Minibinder mutations against a Ferrovibrio thioesterase domain-containing protein

The target was a thioesterase domain-containing protein from Ferrovibrio.

Target sequence: MTQRRTPSSPVPAGFITLPPVSKFFATLGRVYVRDEGGTAPPVYGLHVRPKHANRHGTGHGGFLATLADTFMAAFIRHQQPVVETMWTTQLTMDYRRPVPMGAWLECHLTDLQVEGDILTVQCELRVGALVTNRAGASFKIATRRDR

Starting minibinder: MERISLLEWVDIELADDDEDLEELLAELESMLRAKQNPDSPGGLGRVYRYVSIPEIERAIRIVRREIARERAAERRRSRRRRRR

Co-folded model of the target and the binder:
């Protein structure tokens, strides 16, 4: 018997490949999205690979902060499509549990508030049912109708 | 703000030493099927709205070519070992 039993792609059902919107986004690795339909925010996910590790073999704190910042910006693009440009003005990370190598890591939006040209976003990074990180950020935005 | 093209993304993936090219090909083929089937479930139109079918098809050709190059290189290494 010479057949291959299992595909090498263990991405959970419902997730599809998310083409990166920038070169920096592309450097994070292969990112996936699950669209929840309607007005619900999506869920972002990826596998944590050896190149993402700190010296102790768990997810590097800087990498996790980069993911949170990037995904919070992606939530804004999804939820507020009139936004043309944005940049991070504040990022806060709470490191609650280490992220093991090979883990499927998900990012879930927990709050999005709009006040003029400032958006504040909160999210959680999760491995299964466990919240590994909580994050918050503020973004300054510009839109077409920003006059 | 400049958007990265699908082809620029493929170039980044090809440069990654940890990249599984057969997995990348399968994902591009899945993306093509999603674009060709307007009844695809979920928000696929929203996720893939900036990517065209010709762009996906070109990306697939590039990745297939790279896979073929890697297979040919492995066959040459095997022959060199047998010639001892």

None of these binders was made or assayed, so all structures and binding effects are computed predictions.

The first design combined E23D and L24Q, best thought of as a neutral pair for predicted binding. Binder Glu23 had formed a salt bridge with target Arg30, and binder Leu24 had rested against the same arginine. The shorter aspartate and the polar glutamine only grazed it, which suggested that neither original contact was indispensable. The starting binder remained the parent sequence, the best so far and the base for further mutations.

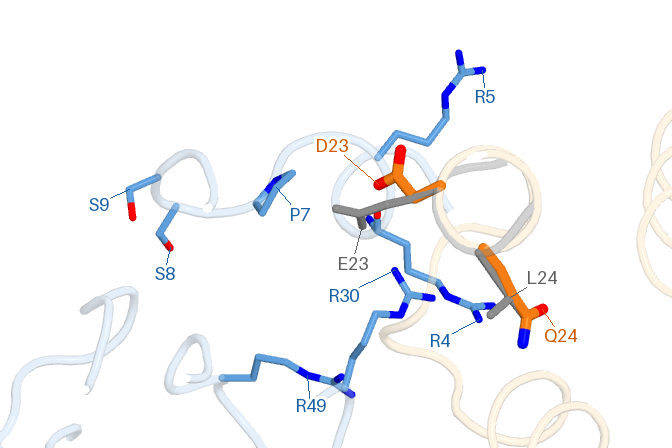
E23D and L24Q near target Arg5, Pro7 and Arg30, with old side chains gray, new ones orange and target residues blue. Throughout, dashed lines are the polar contacts of just the one model drawn; the description keeps to bonds found in a majority of the models.

The sequence containing E8Q and L24V was predicted to bind more loosely than the parent sequence. Binder Glu8 had only brushed target Lys23, while binder Leu24 lay against target Arg30. The mutant could not be placed reliably on the target, so its contacts offered no explanation. Both mutations were dropped.

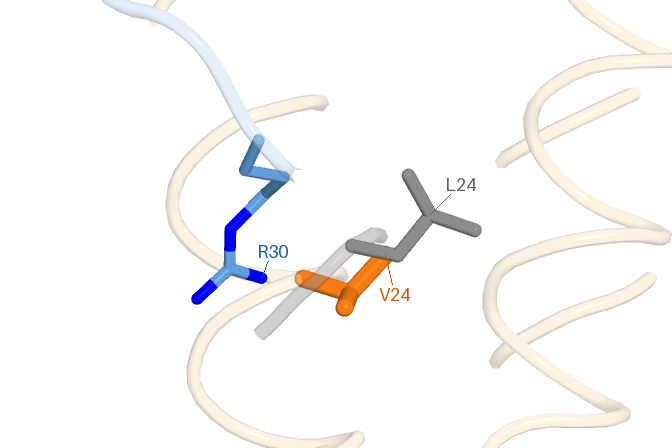
L24V beside target Arg30.

With I12V and Y48R, modelled affinity diminished. Binder Ile12, in the first helix, had leaned on target Lys23 and Ala26. Binder Tyr48, in a loop, had covered target Ile16, Thr17 and Pro19 and hydrogen-bonded to the Thr17 backbone. No dependable complex emerged, although trimming one hydrophobic side chain and replacing a ring with a charge plausibly weakened these patches. The parent sequence stood.

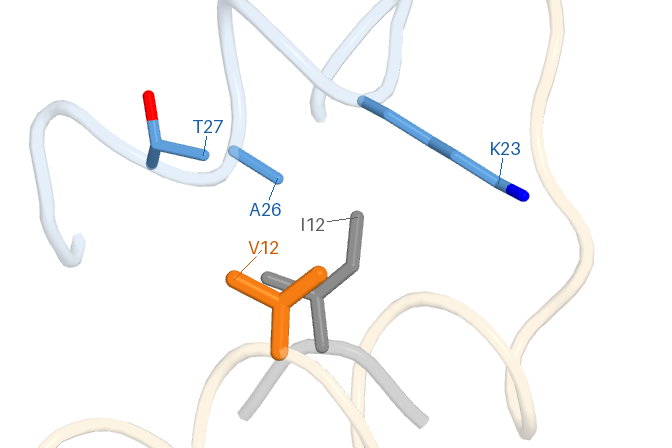
I12V with target Lys23, Ala26 and Thr27.

The next design carried E27N and Y48N, and its computed affinity decreased. Binder Glu27, in the second helix, had hydrogen-bonded to target Thr17 and Tyr32 and paired with target Arg30. The asparagines removed both that charge and the ring of binder Tyr48. The binding geometry became uncertain, neither mutation could be blamed alone, and neither was kept.

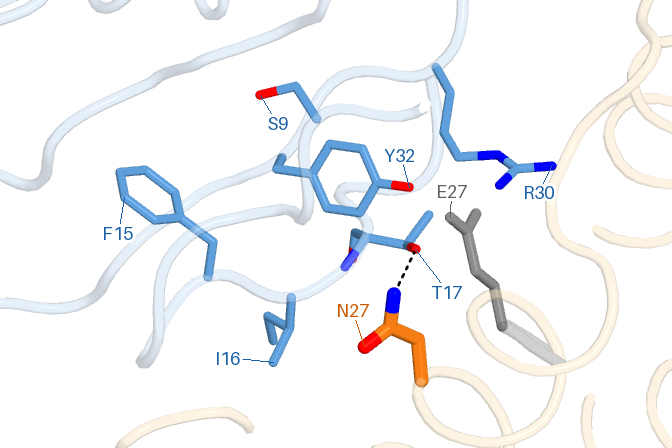
E27N among target Thr17, Arg30 and Tyr32.

E27Q with V47A made for an essentially unchanged binder in the prediction. Binder Gln27 stayed against target Thr17 and Tyr32 but lacked the salt bridge to Arg30, and binder Ala47 gave up valine's hold on target Ile16 and Val33. The binder shifted and lost other salt bridges, while its Asp18 reached target Pro50 and the Lys51 backbone and its Glu19 paired with target Arg49. These gains may have offset the losses. The parent sequence was retained.

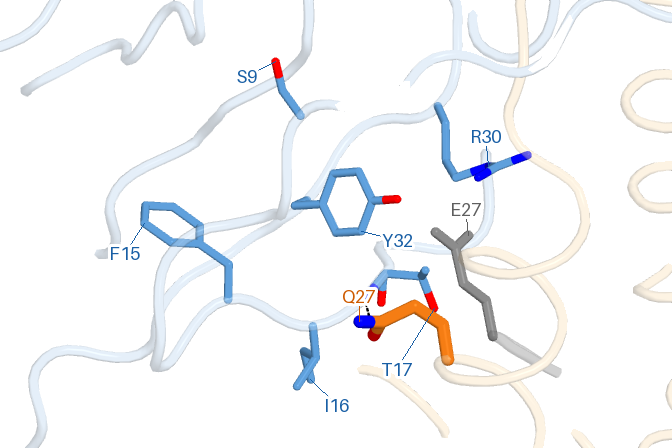
E27Q among target Thr17, Arg30 and Tyr32.

A design with L24K and Y48F was expected to come out behind the parent sequence. Lysine put a positive charge at a position facing target Arg30, and phenylalanine removed the hydroxyl that probably bonded to the backbone of target Thr17. Either could have hurt, but there was no trustworthy placement to inspect. Both were discarded.

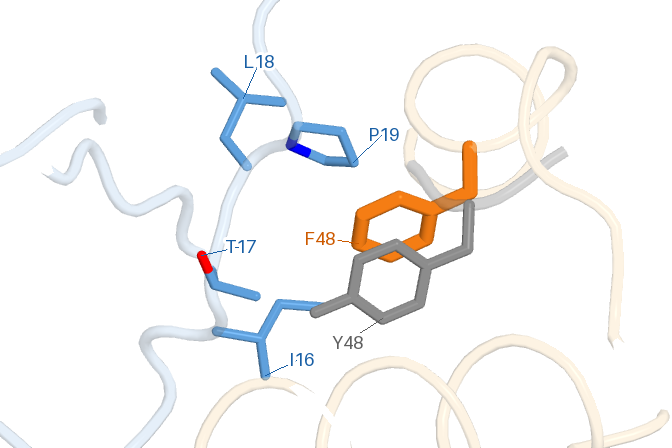
Y48F beside target Ile16, Thr17 and Pro19.

D18E with L24F amounted to a large upgrade in predicted binding. In the loop between the binder's first two helices, Asp18 had hardly reached target Arg49 and Lys51. Glutamate, one carbon longer, settled against both and against Pro50, and hydrogen-bonded to the Lys51 backbone. Binder Phe24 kept leucine's contact with target Arg30, offering a flat aromatic face of the kind that suits arginine. Elsewhere, binder Glu8 gained a salt bridge to target Lys23, and binder Trp9 reached target Pro19. The credit could not be divided, and both mutations entered the parent sequence.

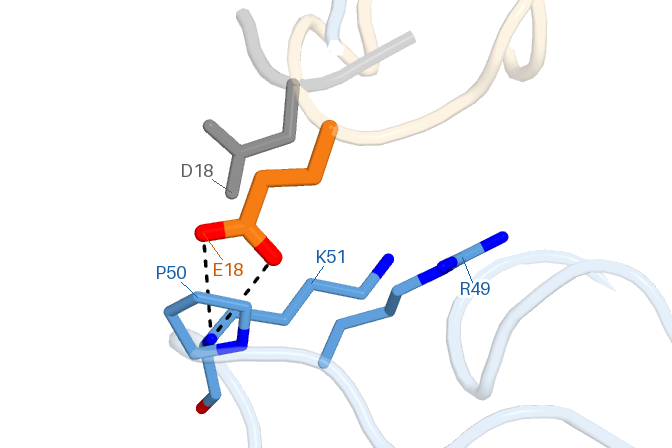
D18E with target Arg49, Pro50 and Lys51.

The sequence that added E19T and E27D bound more tightly in the prediction. Binder Thr19 kept a backbone hydrogen bond with target Arg5 but surrendered glutamate's salt bridges to target Arg30 and Arg49. Binder Asp27 still paired with Arg30 and hydrogen-bonded to target Tyr32, and now rested on target Thr17 instead of bonding to it. These contacts did not readily explain the gain. This design became the parent sequence.

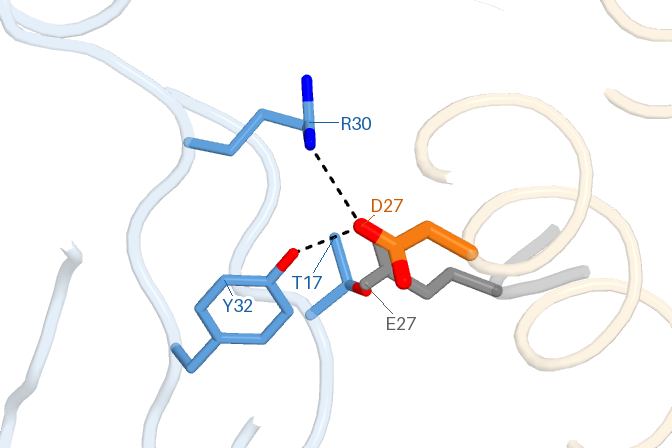
E27D with target Thr17, Arg30 and Tyr32.

With E23D and L44Y, modelled affinity was about retained. Shortening binder Glu23 cost a hydrogen bond to target Ser8 and the salt bridge to target Arg30, while binder Tyr44 lay on target Ile16 as leucine had. New contacts, from binder Arg46 to target Asp35 and from binder Val51 to target Pro19, perhaps compensated. Neither mutation was carried forward.

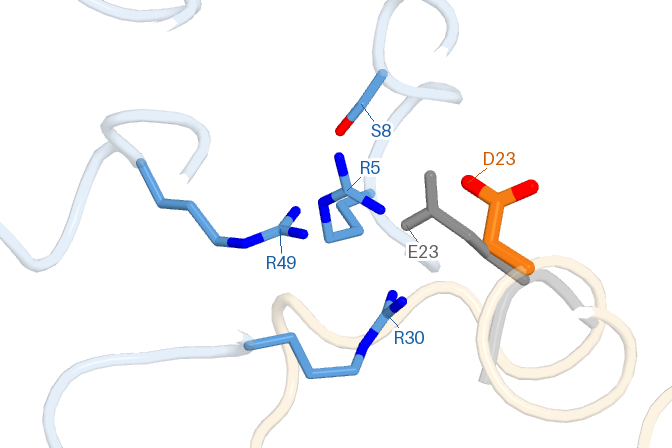
E23D near target Ser8 and Arg30.

Another design carried E18V and D20W, and its computed affinity decreased sharply. Binder Val18 lost glutamate's hold on target Pro50 and Lys51. At binder position 20, tryptophan exchanged aspartate's contact with target Arg5 for Arg30, His47 and Arg49. The added bulk either failed to repay the loss or disturbed the loop itself, and the pair was rejected.

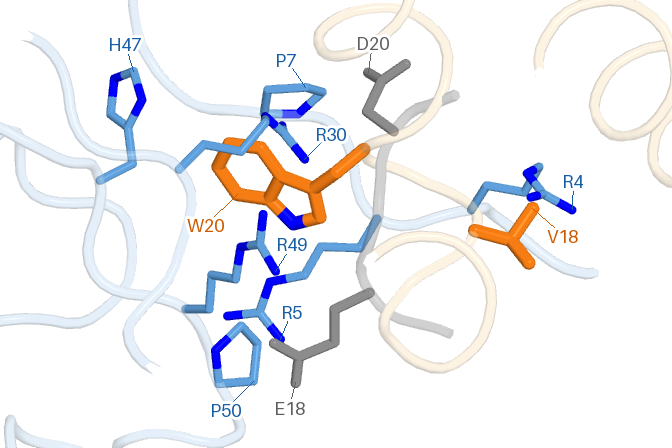
D20W and E18V near target Arg5, Arg30, His47, Arg49 and Pro50.

E18I with V47S made for a far worse predicted binder. Binder Ile18 still touched target Lys51 but lost Pro50 and the hydrogen bond to the Lys51 backbone. Small, polar Ser47 largely withdrew from the target's hydrophobic Ile16, Leu18 and Val33. Since alanine at 47 had been tolerated in an earlier pairing, position 18 seemed the likelier cause, though it was not isolated. The parent sequence stayed.

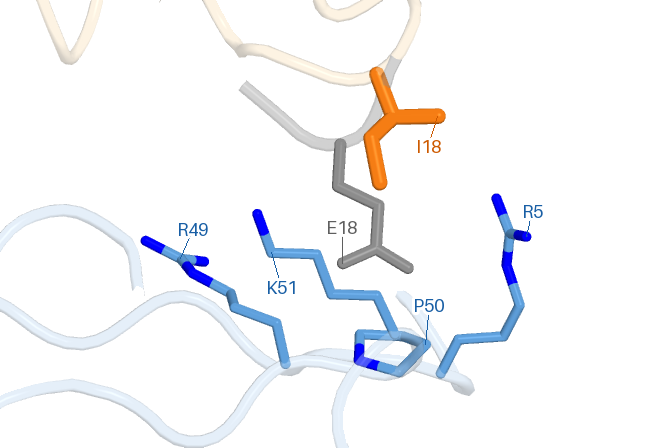
E18I with target Arg49, Pro50 and Lys51.

If tested, a design with E23S and M31Q would be expected to fall far behind the parent sequence. Binder Ser23 hydrogen-bonded to target Arg30 but lost the salt bridge and the bond to target Ser8. Farther along the second helix, binder Met31 had lain across target Thr17 and Pro19, whereas glutamine only skimmed Ile16 and Thr17. Binder Trp9 and Tyr48 also lost contact with parts of that stretch. Because designs with Asp23 had survived similar losses at position 23, the missing methionine may have mattered more. Neither mutation was kept.

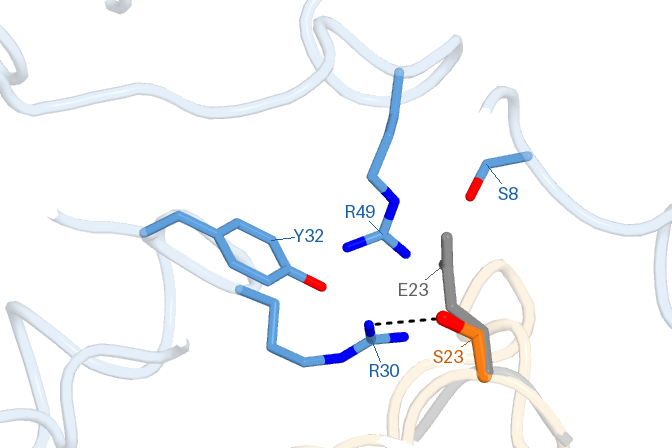
E23S near target Ser8, Arg30 and Tyr32.

D16Y with E70S counted as a downgrade to predicted binding. Binder Asp16 had formed a salt bridge with target Lys51 and a backbone hydrogen bond with target Arg5. Tyrosine made only glancing contact with target Thr27 and Lys51, and nearby binder Glu18 let go of Pro50 and Lys51. Position 70, in the binder's third helix, had no stable contact before or after, so the loop mutation was probably responsible. The design was set aside.

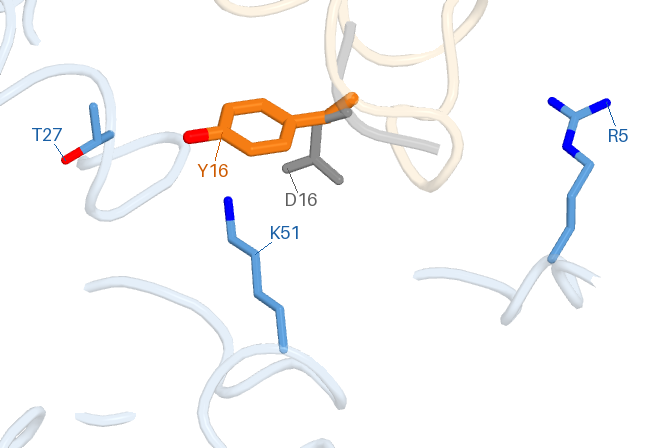
D16Y with target Arg5, Thr27 and Lys51.

The sequence containing F24Y and R81F was predicted to bind about as tightly as the parent sequence. Binder Tyr24 sat against target Arg30 as phenylalanine had, suggesting that either ring served. Position 81, in the binder's tail, made no lasting contact with either side chain. The parent sequence was unchanged.

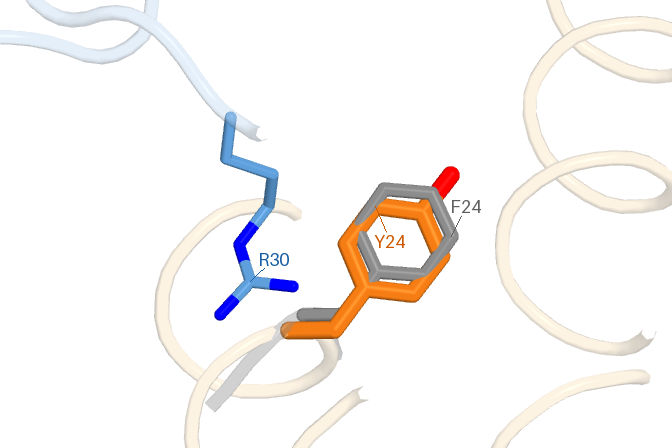
F24Y beside target Arg30.

With D20N and L44K, modelled affinity improved. Binder Asp20 had rested on target Arg5, whereas asparagine only brushed Arg5, Pro7 and Arg30. Binder Lys44 abandoned leucine's contact with target Ile16. Both loop positions thus touched the target less, leaving the improvement unexplained. The two mutations joined the parent sequence.

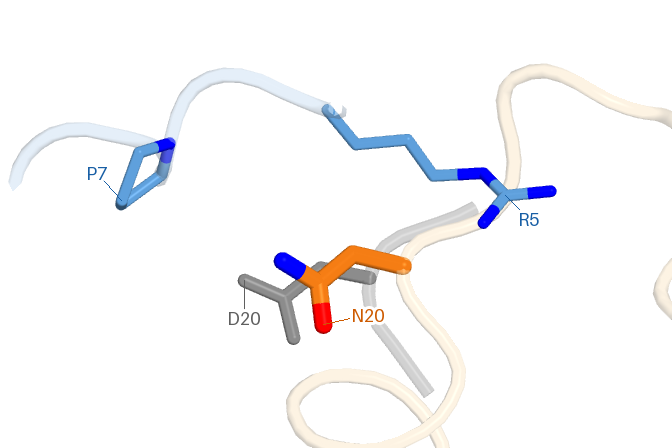
D20N near target Arg5 and Pro7.

The next design carried W9Q and V47R, and its computed affinity decreased. In the first helix, binder Trp9 had spread its large ring over target Thr17, Pro19, Pro20 and Arg30, but glutamine reached only Pro20. Binder Arg47 kept target Ile16 and Val33, lost Leu18 and gained a salt bridge to Asp35. That charge pair apparently could not replace the lost nonpolar contact, and the design was dropped.

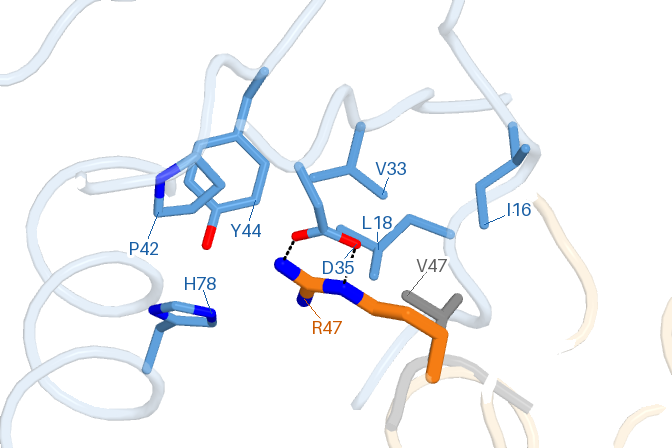
V47R among target Ile16, Leu18, Val33 and Asp35.

W9E with R46K made for a much worse binder in the prediction. Binder Glu9 held none of tryptophan's contacts, and the binder sat differently on the target. Binder position 46 merely traded a faint contact with target His78 for one with Ile16. Loss of the tryptophan ring was therefore the likelier cause, consistent with the W9Q design. Neither mutation was adopted.

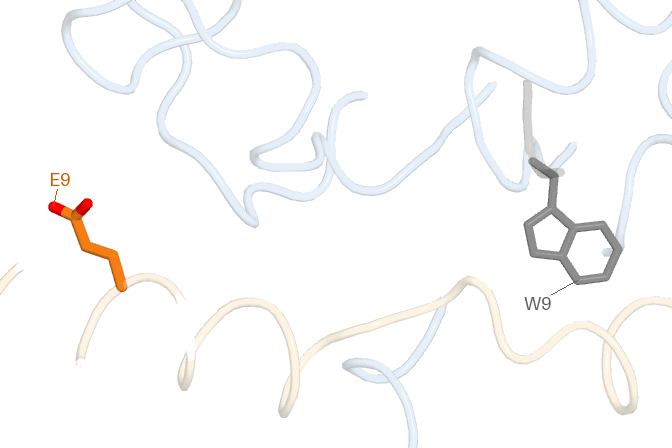
W9E, with the old binder laid onto the new pose and no target residue close enough to be drawn.

The best design overall carried D18E, E19T, D20N, L24F, E27D and L44K. It was predicted to bind far better than the starting sequence, and its interface was modelled with confidence.

Final minibinder: MERISLLEWVDIELADDETNLEEFLADLESMLRAKQNPDSPGGKGRVYRYVSIPEIERAIRIVRREIARERAAERRRSRRRRRR

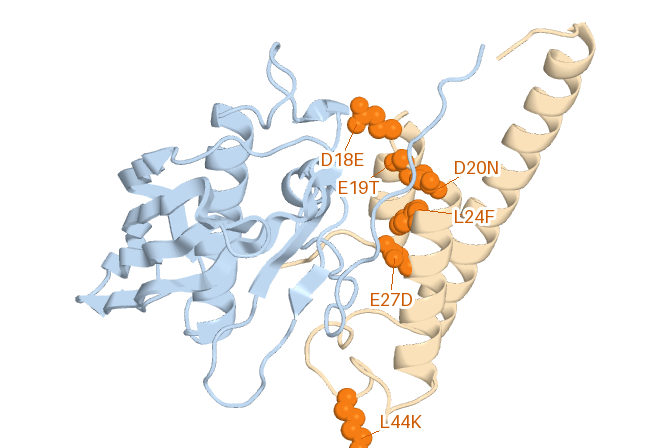
The final complex, with the target pale blue, the binder pale orange and side chains that differ from the start as orange spheres.

The predictions favored a binder that met the target's basic residues with well-placed acids. Binder Asp16 paired with target Arg49 and Lys51, and glutamate at binder position 18 reached target Pro50 and the Lys51 backbone. Target Arg30 was surrounded by binder Glu13, Glu23 and Asp27 and by a ring at position 24, either phenylalanine or tyrosine. More acid was not always better, since binder positions 19 and 20 became neutral in improved designs.

Along target Ile16 to Pro20, the predictions favored aromatic and hydrophobic side chains: binder Trp9, Met31, Val47 and Tyr48, the last also hydrogen-bonding to the target backbone. Binder Ile4 and Ile12 extended this nonpolar surface to target Lys23, while binder position 44 did not need to be hydrophobic.

The changes to avoid were polar replacements for binder Trp9 or Met31, hydrophobic or aromatic residues at 16 and 18, and any of the tried replacements for Tyr48. Because all mutations came in pairs, each of these single-position preferences remained an inference.